# Tuning a minibinder against dTDP-4-dehydrorhamnose 3,5-epimerase

The target is dTDP-4-dehydrorhamnose 3,5-epimerase from Acetobacteraceae.

Target sequence: MDIQTFNIAGMILLTPPRFGDERGYFSETFNAARMKEIGISGPFVQDNHSLSCQRGVVRGLHCQLAPHAQGKLVRCTRGSIWDVGVDIRAGSPTFGQWVGATLSAENGSQLWIPTGFLHGFCTLSENAEVQYKCTDFWDRDCERSVRWDDPLLAIDWPVSEKDVILSEKDAAALPFSNVDDWFHI

Starting binder: MSLLGLLKDLFQRNIEKDGRPVIKFYKKLSKKISDDELREIVKVFNRLQPVAPEKFKDAEEFAKAFLEDLKKLGLSDEVFEKIEEVLEEIAKE

Predicted starting complex, target first:
Amino acid sequence: MDIQTFNIAGMILLTPPRFGDERGYFSETFNAARMKEIGISGPFVQDNHSLSCQRGVVRGLHCQLAPHAQGKLVRCTRGSIWDVGVDIRAGSPTFGQWVGATLSAENGSQLWIPTGFLHGFCTLSENAEVQYKCTDFWDRDCERSVRWDDPLLAIDWPVSEKDVILSEKDAAALPFSNVDDWFHI
Amino acid sequence: MSLLGLLKDLFQRNIEKDGRPVIKFYKKLSKKISDDELREIVKVFNRLQPVAPEKFKDAEEFAKAFLEDLKKLGLSDEVFEKIEEVLEEIAKE
């Protein structure tokens, strides 16, 4: 299994091995014991799946606050996305910084977004399908959203403001300046 | 204090306060310049910070590199005046 870490502590990019022949391949995409060995701890209690029909769809930036904070293990099962985590842990030396990675059906890579991070993605293909495992249940009262294009974050999205496709909710999300007390390191 | 000196002070405080002074700088500056201008300034910091432990001995070296890259952005003198104003406010706190 290929593992990549970042200057932002806690985020992990992983690529499980694929065992292939003429019929295709087999890959173990999740094993709780193996994930724990590399610092990805559960419990994983909820899986979500999305289909985005168009290229340039942005979903995010999202998190849930305590007591229902979520870690997310994200993979793209069809097509391709650019996936991003933003460190919003007050006291972190990397507060407000982000890491993005390409996840695709072809590359098989997964991105671990710990609790204390915002999460979002941009589709790089039509009909992109994303699956992610969560470490806590969805809770409406704990949900929080931050503008995808906030200048304090300066995320280098692979889609322009002219071409981006957003839900009304994500388009109306709050500025990053509102996140100071959401998480602490 | 010069602009370089003010930047050195900001980045020294930022090391000591785990990133909080730089976020405060952005928040204050956001009230005085456009989102596009601010985004470009934030991108300079985001490019330099990940390599700082390896490339820069101290806050002064970081501040010099940061200022050099800011000057390459083509920002107006008025934007640099606003940057200096905000840094002076933070230095007094």
């Amino acid at each position: 299994m290929d593992i990549q870490t970042f200057n932002i502590a806690g985020m992990i990019l992983l690529t499980p091995p694929r065992f292939g022949d003429e019929r295709g391949y087999f890959s173990e995409t999740f094993n709780a014991a193996r994930m724990k060995e590399i610092g990805i701890s559960g419990p994983f209690v909820q899986d979500n799946h999305s289909l985005s029909c168009q290229r340039g769809v942005v979903r995010g930036l999202h998190c849930q606050l305590a007591p229902h904070a979520q870690g997310k293990l994200v993979r793209c099962t069809r097509g391709s996305i650019w996936d991003v985590g933003v460190d919003i842990r007050a006291g972190s030396p990397t507060f407000g910084q982000w890491v993005g990675a390409t996840l695709s059906a072809e590359n098989g890579s997964q991105l671990w977004i710990p609790t204390g991070f915002l999460h979002g993605f941009c589709t790089l293909s039509e009909n992109a399908e994303v699956q992610y495992k969560c470490t806590d249940f969805w809770d409406r009262d704990c949900e929080r959203s931050v503008r995808w294009d906030d200048p304090l974050l300066a995320i280098d999205w692979p889609v322009s403001e002219k071409d981006v496709i957003l839900s009304e909710k994500d388009a109306a999300a709050l500025p990053f300046s509102n996140v100071d007390d959401w998480f602490h390191i | 204090m010069s602009l370089l000196g003010l930047l050195k002070d900001l980045f020294q405080r930022n090391i000591e306060k785990d990133g909080r002074p730089v976020i405060k700088f952005y928040k204050k500056l956001s009230k005085k310049i456009s989102d596009d201008e601010l985004r470009e300034i934030v991108k300079v910091f985001n490019r330099l910070q990940p390599v700082a432990p390896e490339k820069f001995k101290d806050a002064e070296e970081f501040a010099k590199a940061f200022l050099e890259d800011l000057k390459k952005l083509g920002l107006s003198d008025e934007v640099f005046e606003k940057i200096e104003e905000v840094l002076e406010e933070i230095a007094k706190e």

All structures and outcomes here are computed rather than measured, with each effect drawn from a comparison of predicted interfaces.

## Helix 2 and the loop after helix 3

Step 1. How does Pro50→Asn, in a binder loop, compare with the starting design?

Result: It probably matches it in predicted binding. Pro50 rests against the target's Asn7, whereas the asparagine only grazes target residues Asn7, Gln97 and Trp98. The proline's contact seems to count for little, but the swap brings no advantage and is not kept.

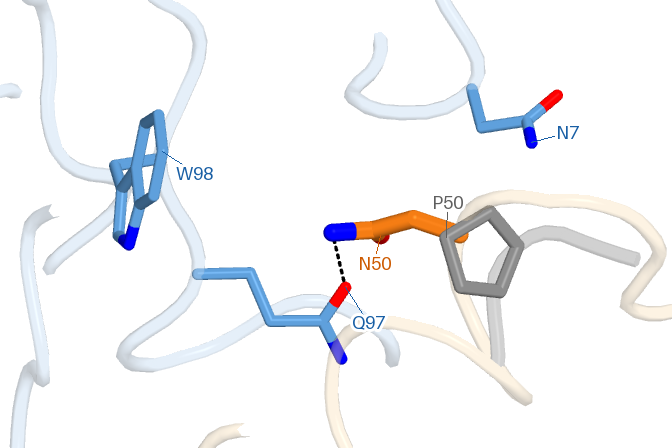
Pro50→Asn, with the old side chain in gray, the new one in orange and the target's Asn7, Gln97 and Trp98 in blue. Throughout, dashed lines are the polar contacts of just the one model drawn; a bond that most other predictions lack is treated as absent in the text.

Step 2. What is the verdict on Lys27→Asn, in the binder's helix 2?

Result: Indifferent, with no real change predicted. Lys27 lies against the target's Ser177 and forms a salt bridge with its Asp180. The shorter, neutral asparagine just brushes target Leu152 and Ser177, and binder Leu38 loses its packing with Leu152. A new salt bridge from binder Arg20 to target Asp181 may offset these losses. Lys27 stays.

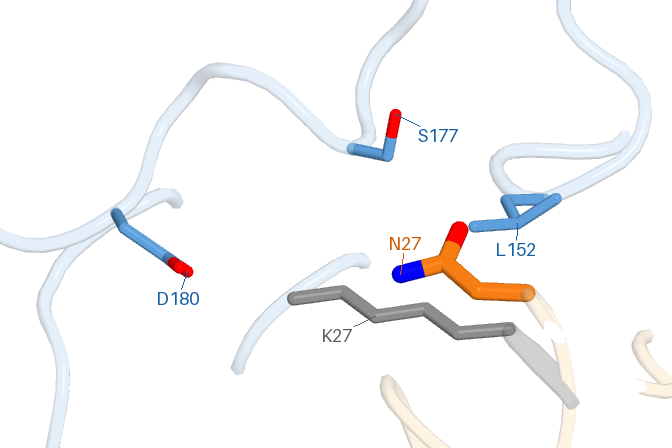
Lys27→Asn with the target's Leu152, Ser177 and Asp180.

Step 3. Is Gln49→Asn, in the loop after the binder's helix 3, likely to harm binding?

Result: No, it is predicted to help. Gln49 scarcely reaches the target's Gln97, while asparagine hydrogen-bonds to the backbone of target Pro93. The same amide on a shorter stem apparently sits better here. The salt bridge from binder Arg20 to target Asp181 also appears. This becomes the best design so far.

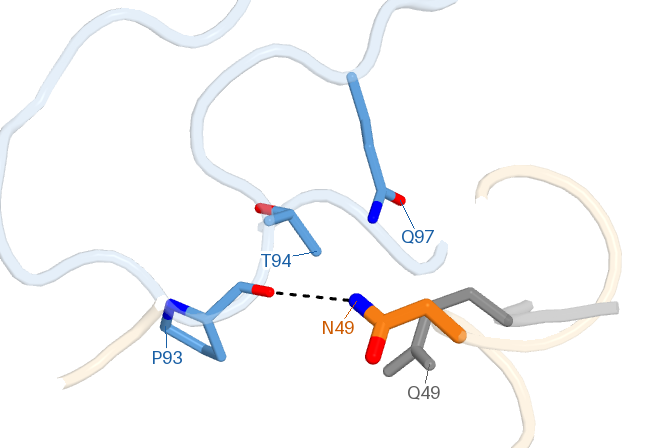
Gln49→Asn with the target's Pro93, Thr94 and Gln97.

## Helix 3 and the binder's loops

Step 4. Could Val42→Thr, in helix 3, give the binder a tighter hold?

Result: No, the predicted hold is far looser. Val42 nestles against the target's Leu152 and Ala154, and with threonine the binder cannot be placed reliably. The two side chains are similar in shape, so the likely problem is a hydroxyl replacing a methyl group on a nonpolar patch.

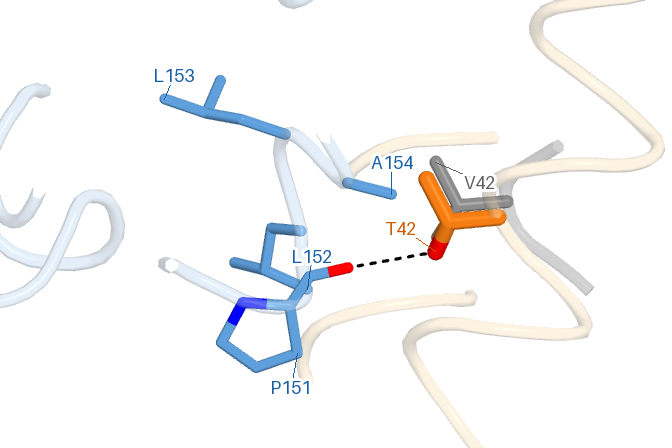
Val42→Thr with the target's Pro151, Leu152, Leu153 and Ala154.

Step 5. Is it fair to say that Asp35→Asn, in the binder's helix 3, outperforms the best design so far?

Result: No, it is predicted to underperform. Both residues lean on the target's Pro151, but the mutation removes a negative charge, which this spot may prefer. The salt bridge from binder Arg20 to target Asp181 also disappears.

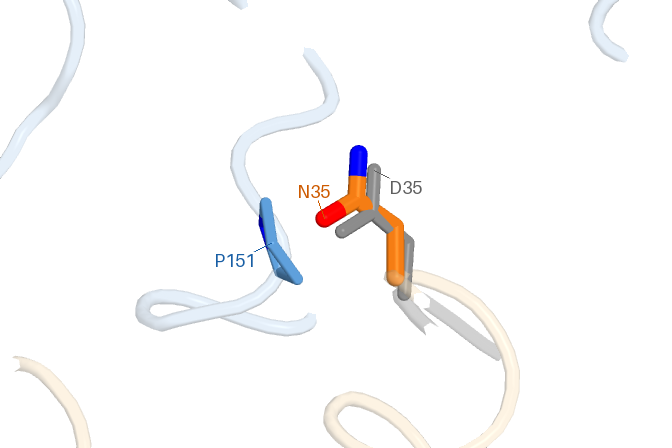
Asp35→Asn with the target's Pro151.

Step 6. How is binding affected by Asp18→Glu, in the loop before the binder's helix 2?

Result: Hardly at all in the prediction, so Asp18 stays. Aspartate sits against the target's Gly91, while the longer glutamate finds no lasting partner. Binder Arg20 loses its bridge to target Asp181, and binder Asn49 its bond to target Pro93. The contacts do not explain why these losses cost so little.

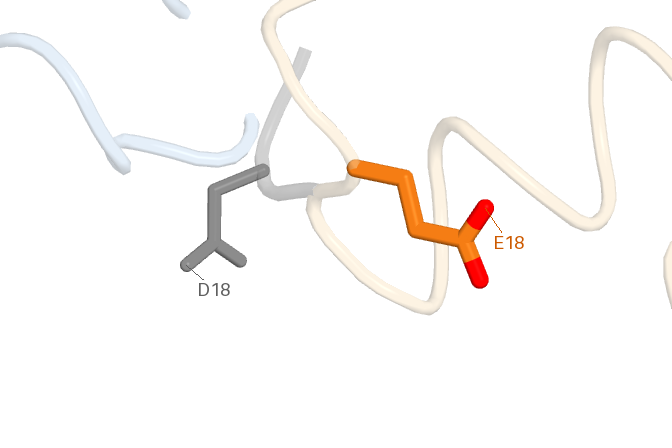
Asp18→Glu, with the old binder laid onto the new pose and no target residue near enough to draw.

Step 7. How does Asn46→Lys, in the binder's helix 3, compare with the best design so far?

Result: It is predicted to fall far short. Asn46 lightly touches the target's Gln97, Trp98 and Leu153, and the lysine variant has no dependable docking arrangement. A long, charged side chain may not fit among these residues, which suggests that even a light contact can mark a confined position.

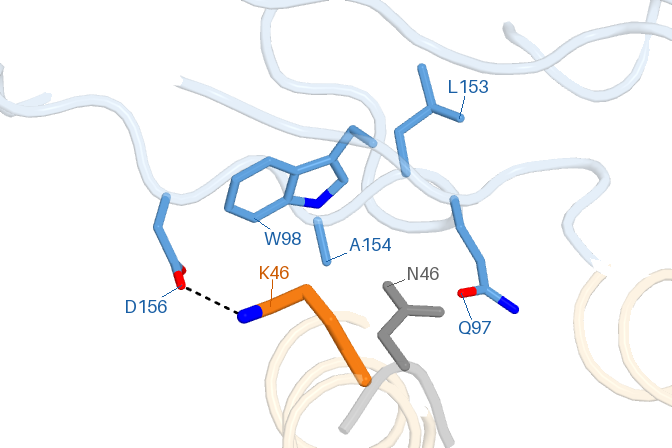
Asn46→Lys with the target's Gln97, Trp98, Leu153, Ala154 and Asp156.

Step 8. What is the verdict on Asn49→Thr, in the loop after the binder's helix 3?

Result: Unfavorable, with weaker predicted binding. The hydrogen bond to the target's Pro93 backbone gives way to packing against its Gln97. Of glutamine, asparagine and threonine, only asparagine seems to have the reach and shape for that bond, and it is retained.

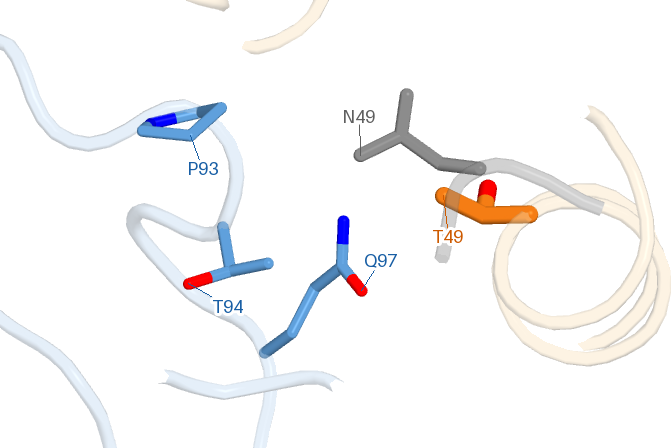
Asn49→Thr with the target's Pro93, Thr94 and Gln97.

Step 9. Is Asp18→Ser, in the loop before the binder's helix 2, likely to be harmful?

Result: No, it is predicted to be neutral. Serine remains against the target's Gly91 and adds a hydrogen bond to its backbone. Meanwhile binder Arg20 loses its bridge to target Asp181, and binder Lys27 loses a hydrogen bond to the backbone of target Ser177. Gain and losses may cancel, and the mutation is not kept.

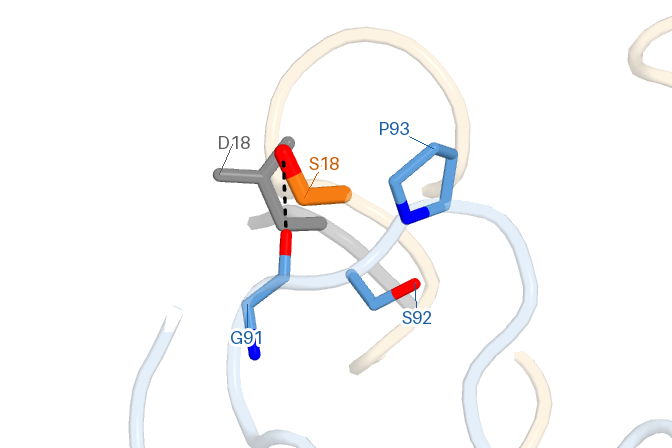
Asp18→Ser with the target's Gly91, Ser92 and Pro93.

## Along the face of helix 3

Step 10. Could Lys43→Glu give the binder a tighter hold?

Result: No, a far looser one is predicted. In the best design so far, Lys43 lies on the target's Ala154 and forms a salt bridge with its Asp156. With glutamate, no convincing complex emerges, plausibly because an attraction to Asp156 becomes a repulsion.

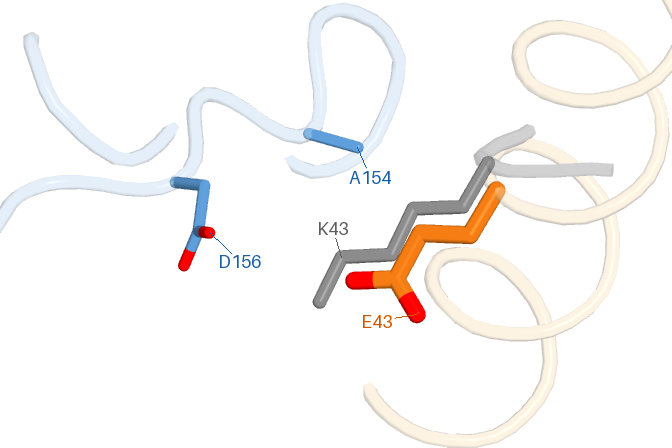
Lys43→Glu with the target's Ala154 and Asp156.

Step 11. Does the binder with Leu38→Phe outperform the best design so far?

Result: No, it is predicted to underperform by a wide margin. Leu38 fits against the target's Pro151, whereas the phenylalanine variant cannot be positioned with confidence. Both side chains are hydrophobic, so the bulk and rigidity of the ring are the likelier trouble.

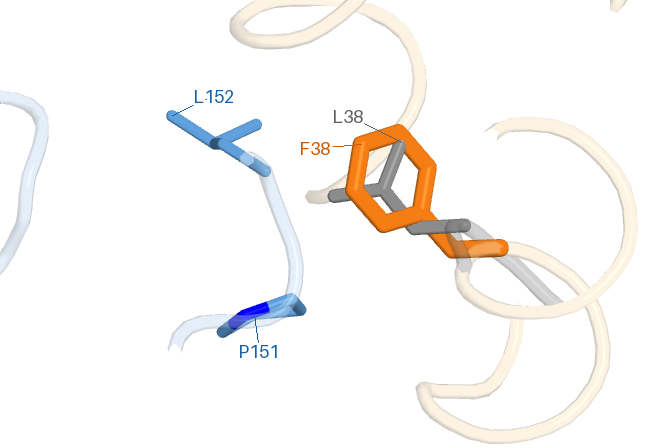
Leu38→Phe with the target's Pro151 and Leu152.

Step 12. How is binding affected by the binder mutation Asp35→Ser?

Result: Negatively, according to the prediction. Serine preserves the contact with the target's Pro151, though binder Asn49 loses its bond to target Pro93. That bond also went in step 6 at no clear cost, so the missing negative charge, shared with step 5, is a more consistent explanation.

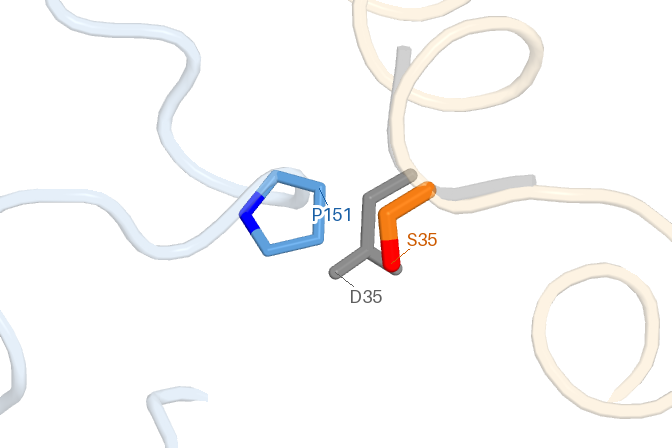
Asp35→Ser with the target's Pro151.

Step 13. How does the binder with Phe45→Thr compare with the best design so far?

Result: It probably binds less well, going by the prediction. Either residue only skims the target's Gln97, but in the next loop binder Asn49 loses its bond to target Pro93, and binder Pro50 its packing with target Asn7. The aromatic ring may help hold that loop in place.

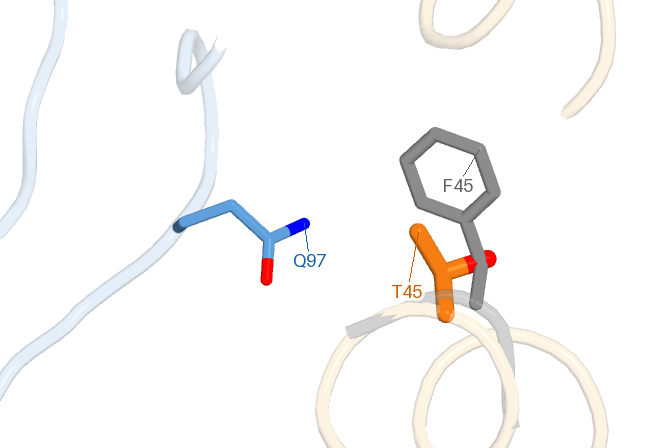
Phe45→Thr with the target's Gln97.

Step 14. What is the verdict on the binder mutation Asp35→Glu?

Result: Favorable, with stronger predicted binding. Glutamate keeps both the negative charge and the contact with target Pro151, and its extra length apparently lets it form a salt bridge with target Arg147. Binder Arg39 also comes near Arg147, a pairing of like charges that seems to be outweighed. Glu35 joins Asn49 in the best design so far.

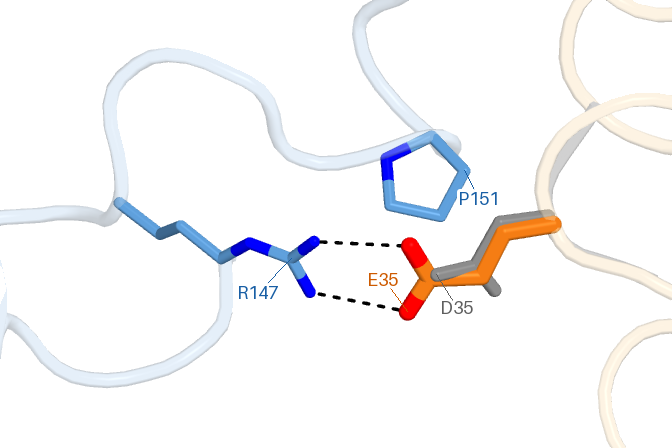
Asp35→Glu with the target's Arg147 and Pro151.

## Helices 2 and 3 and their flanking loops

Step 15. Is Pro21→Ile, early in the binder's helix 2, likely to harm binding?

Result: No, a large benefit is predicted. Neither residue makes steady contact with the target, yet three hydrogen bonds to the target's backbone appear: binder Asn14 to Pro93, binder Asp18 to Gly91, and the backbone of binder Gly19 to Ser92. Removing proline's constraint may let this stretch settle against the target's loop.

The gain comes despite the loss of binder Lys27's bridge to target Asp180, and of packing by binder Leu38 and Arg39 on target Pro151 and Ala154, respectively. Ile21 is carried forward with Glu35 and Asn49.

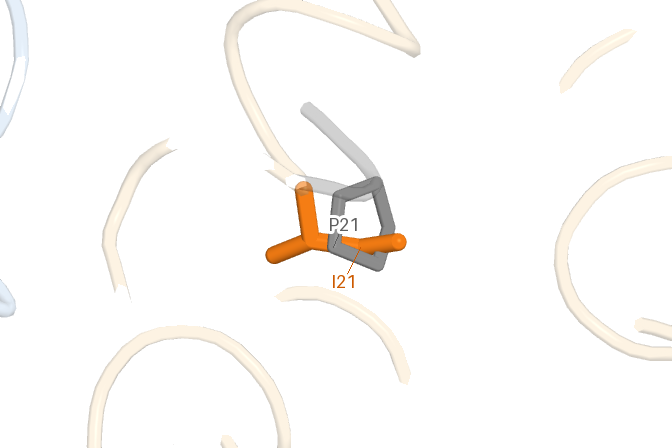
Pro21→Ile, with no target residue near enough to draw.

Step 16. Could Glu35→Tyr, in helix 3, give the binder a tighter hold?

Result: No, the modelled hold is far looser. Tyrosine keeps the contact with target Pro151 and hydrogen-bonds to the backbone of target Asp149. However, binder Arg39 loses its own bond to that backbone and its packing with Pro151, and binder Arg20 loses a salt bridge to target Asp180. The ring may displace Arg39. This is another uncharged residue faring poorly at position 35, although Glu35 no longer shows its bridge to target Arg147 in the best design so far.

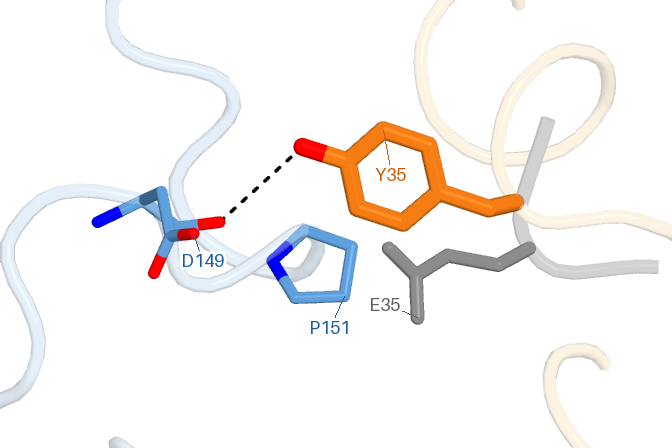
Glu35→Tyr with the target's Asp149 and Pro151.

Step 17. Does Asp18→Asn, in the loop before the binder's helix 2, outperform the best design so far?

Result: No, it is predicted to do far worse. Asp18 now hydrogen-bonds to the target's Gly91 backbone and fits against Gly91 and Ser92, while asparagine merely grazes Gly91. Binder Arg20 also switches its salt bridge from target Asp180 to Asp181. Glutamate and serine were tolerated here before Ile21 arrived, so the loop may have become more selective, though neither was retried alongside Ile21.

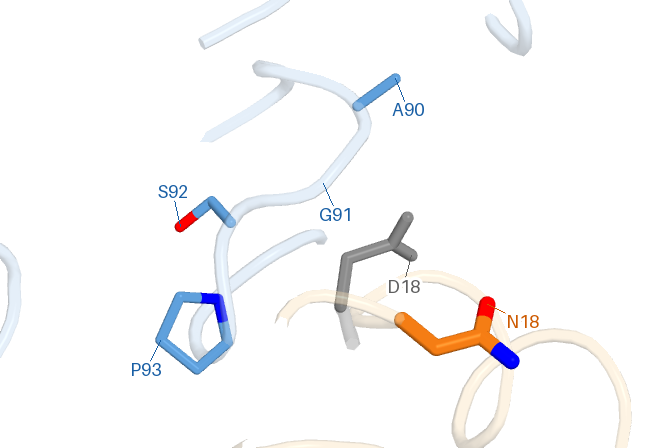
Asp18→Asn with the target's Ala90, Gly91, Ser92 and Pro93.

Step 18. How is binding affected by Glu54→Asp, in the loop after the binder's helix 3?

Result: No real effect is predicted. Glu54 has only a glancing contact with the target's Asn7, and the shorter aspartate has no steady one. Binder Val51 also stops packing against Asn7, which again appears to contribute little. Glu54 stays.

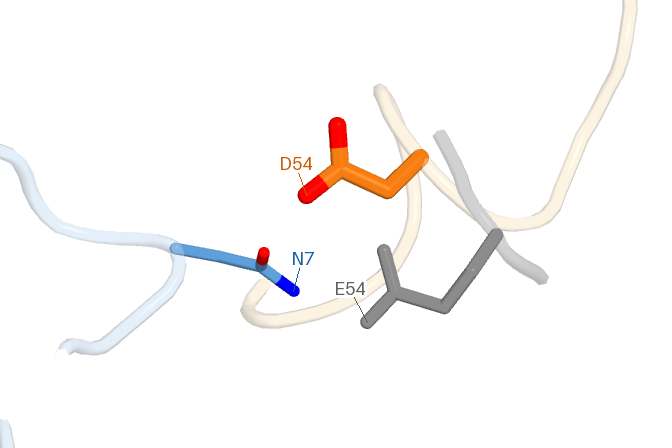
Glu54→Asp with the target's Asn7.

## The whole interface

The best design overall comes from step 15 and carries Pro21→Ile, Asp35→Glu and Gln49→Asn. It is predicted to bind far better than the starting design, and its interface is modelled with confidence.

Final binder: MSLLGLLKDLFQRNIEKDGRIVIKFYKKLSKKISEDELREIVKVFNRLNPVAPEKFKDAEEFAKAFLEDLKKLGLSDEVFEKIEEVLEEIAKE

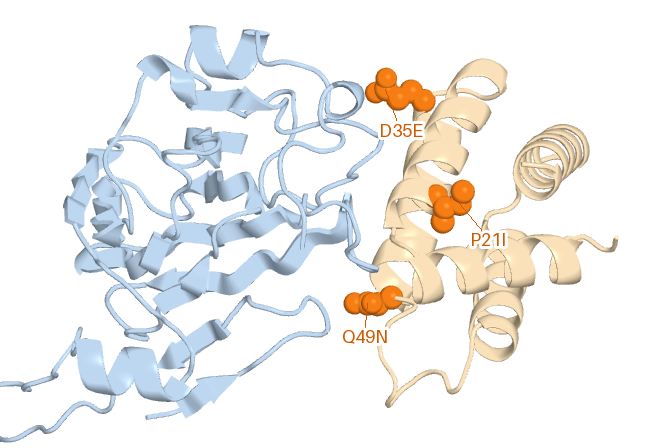
The final complex, with the target in pale blue, the binder in pale orange and the side chains that differ from the start as orange spheres.

What does this target want from a binder?

The predictions favor hydrogen bonds to the target's backbone. Binder Asn14, Asp18 and Gly19 engage the target loop from Gly91 to Pro93, an arrangement that appears with isoleucine in place of proline at binder position 21. Binder Arg39 and Asn46 bond to the backbone of target Asp149 and Leu153. Asparagine is the best residue tried at binder position 49, although its bond is not among the final contacts.

They also favor closely fitted nonpolar side chains: valine at binder position 42 against target Ala154, leucine at 38, and phenylalanine at 45 beside target Gln97. Binder Ile23 covers target Phe95 and Phe176, and binder Tyr26 meets target Leu152, though neither position was varied. Among the binder's charged residues, glutamate is preferred at 35 and lysine at 43, while Arg20 pairs with target Asp180.

In the binder, the predictions argue against a hydroxyl at position 42, an aromatic ring at 38, lysine at 46, a reversed charge at 43, threonine at 45 or 49, uncharged residues at 35, and asparagine at 18 once Ile21 is present. Positions 27, 50 and 54 each tolerate the one mutation tried, without a predicted gain.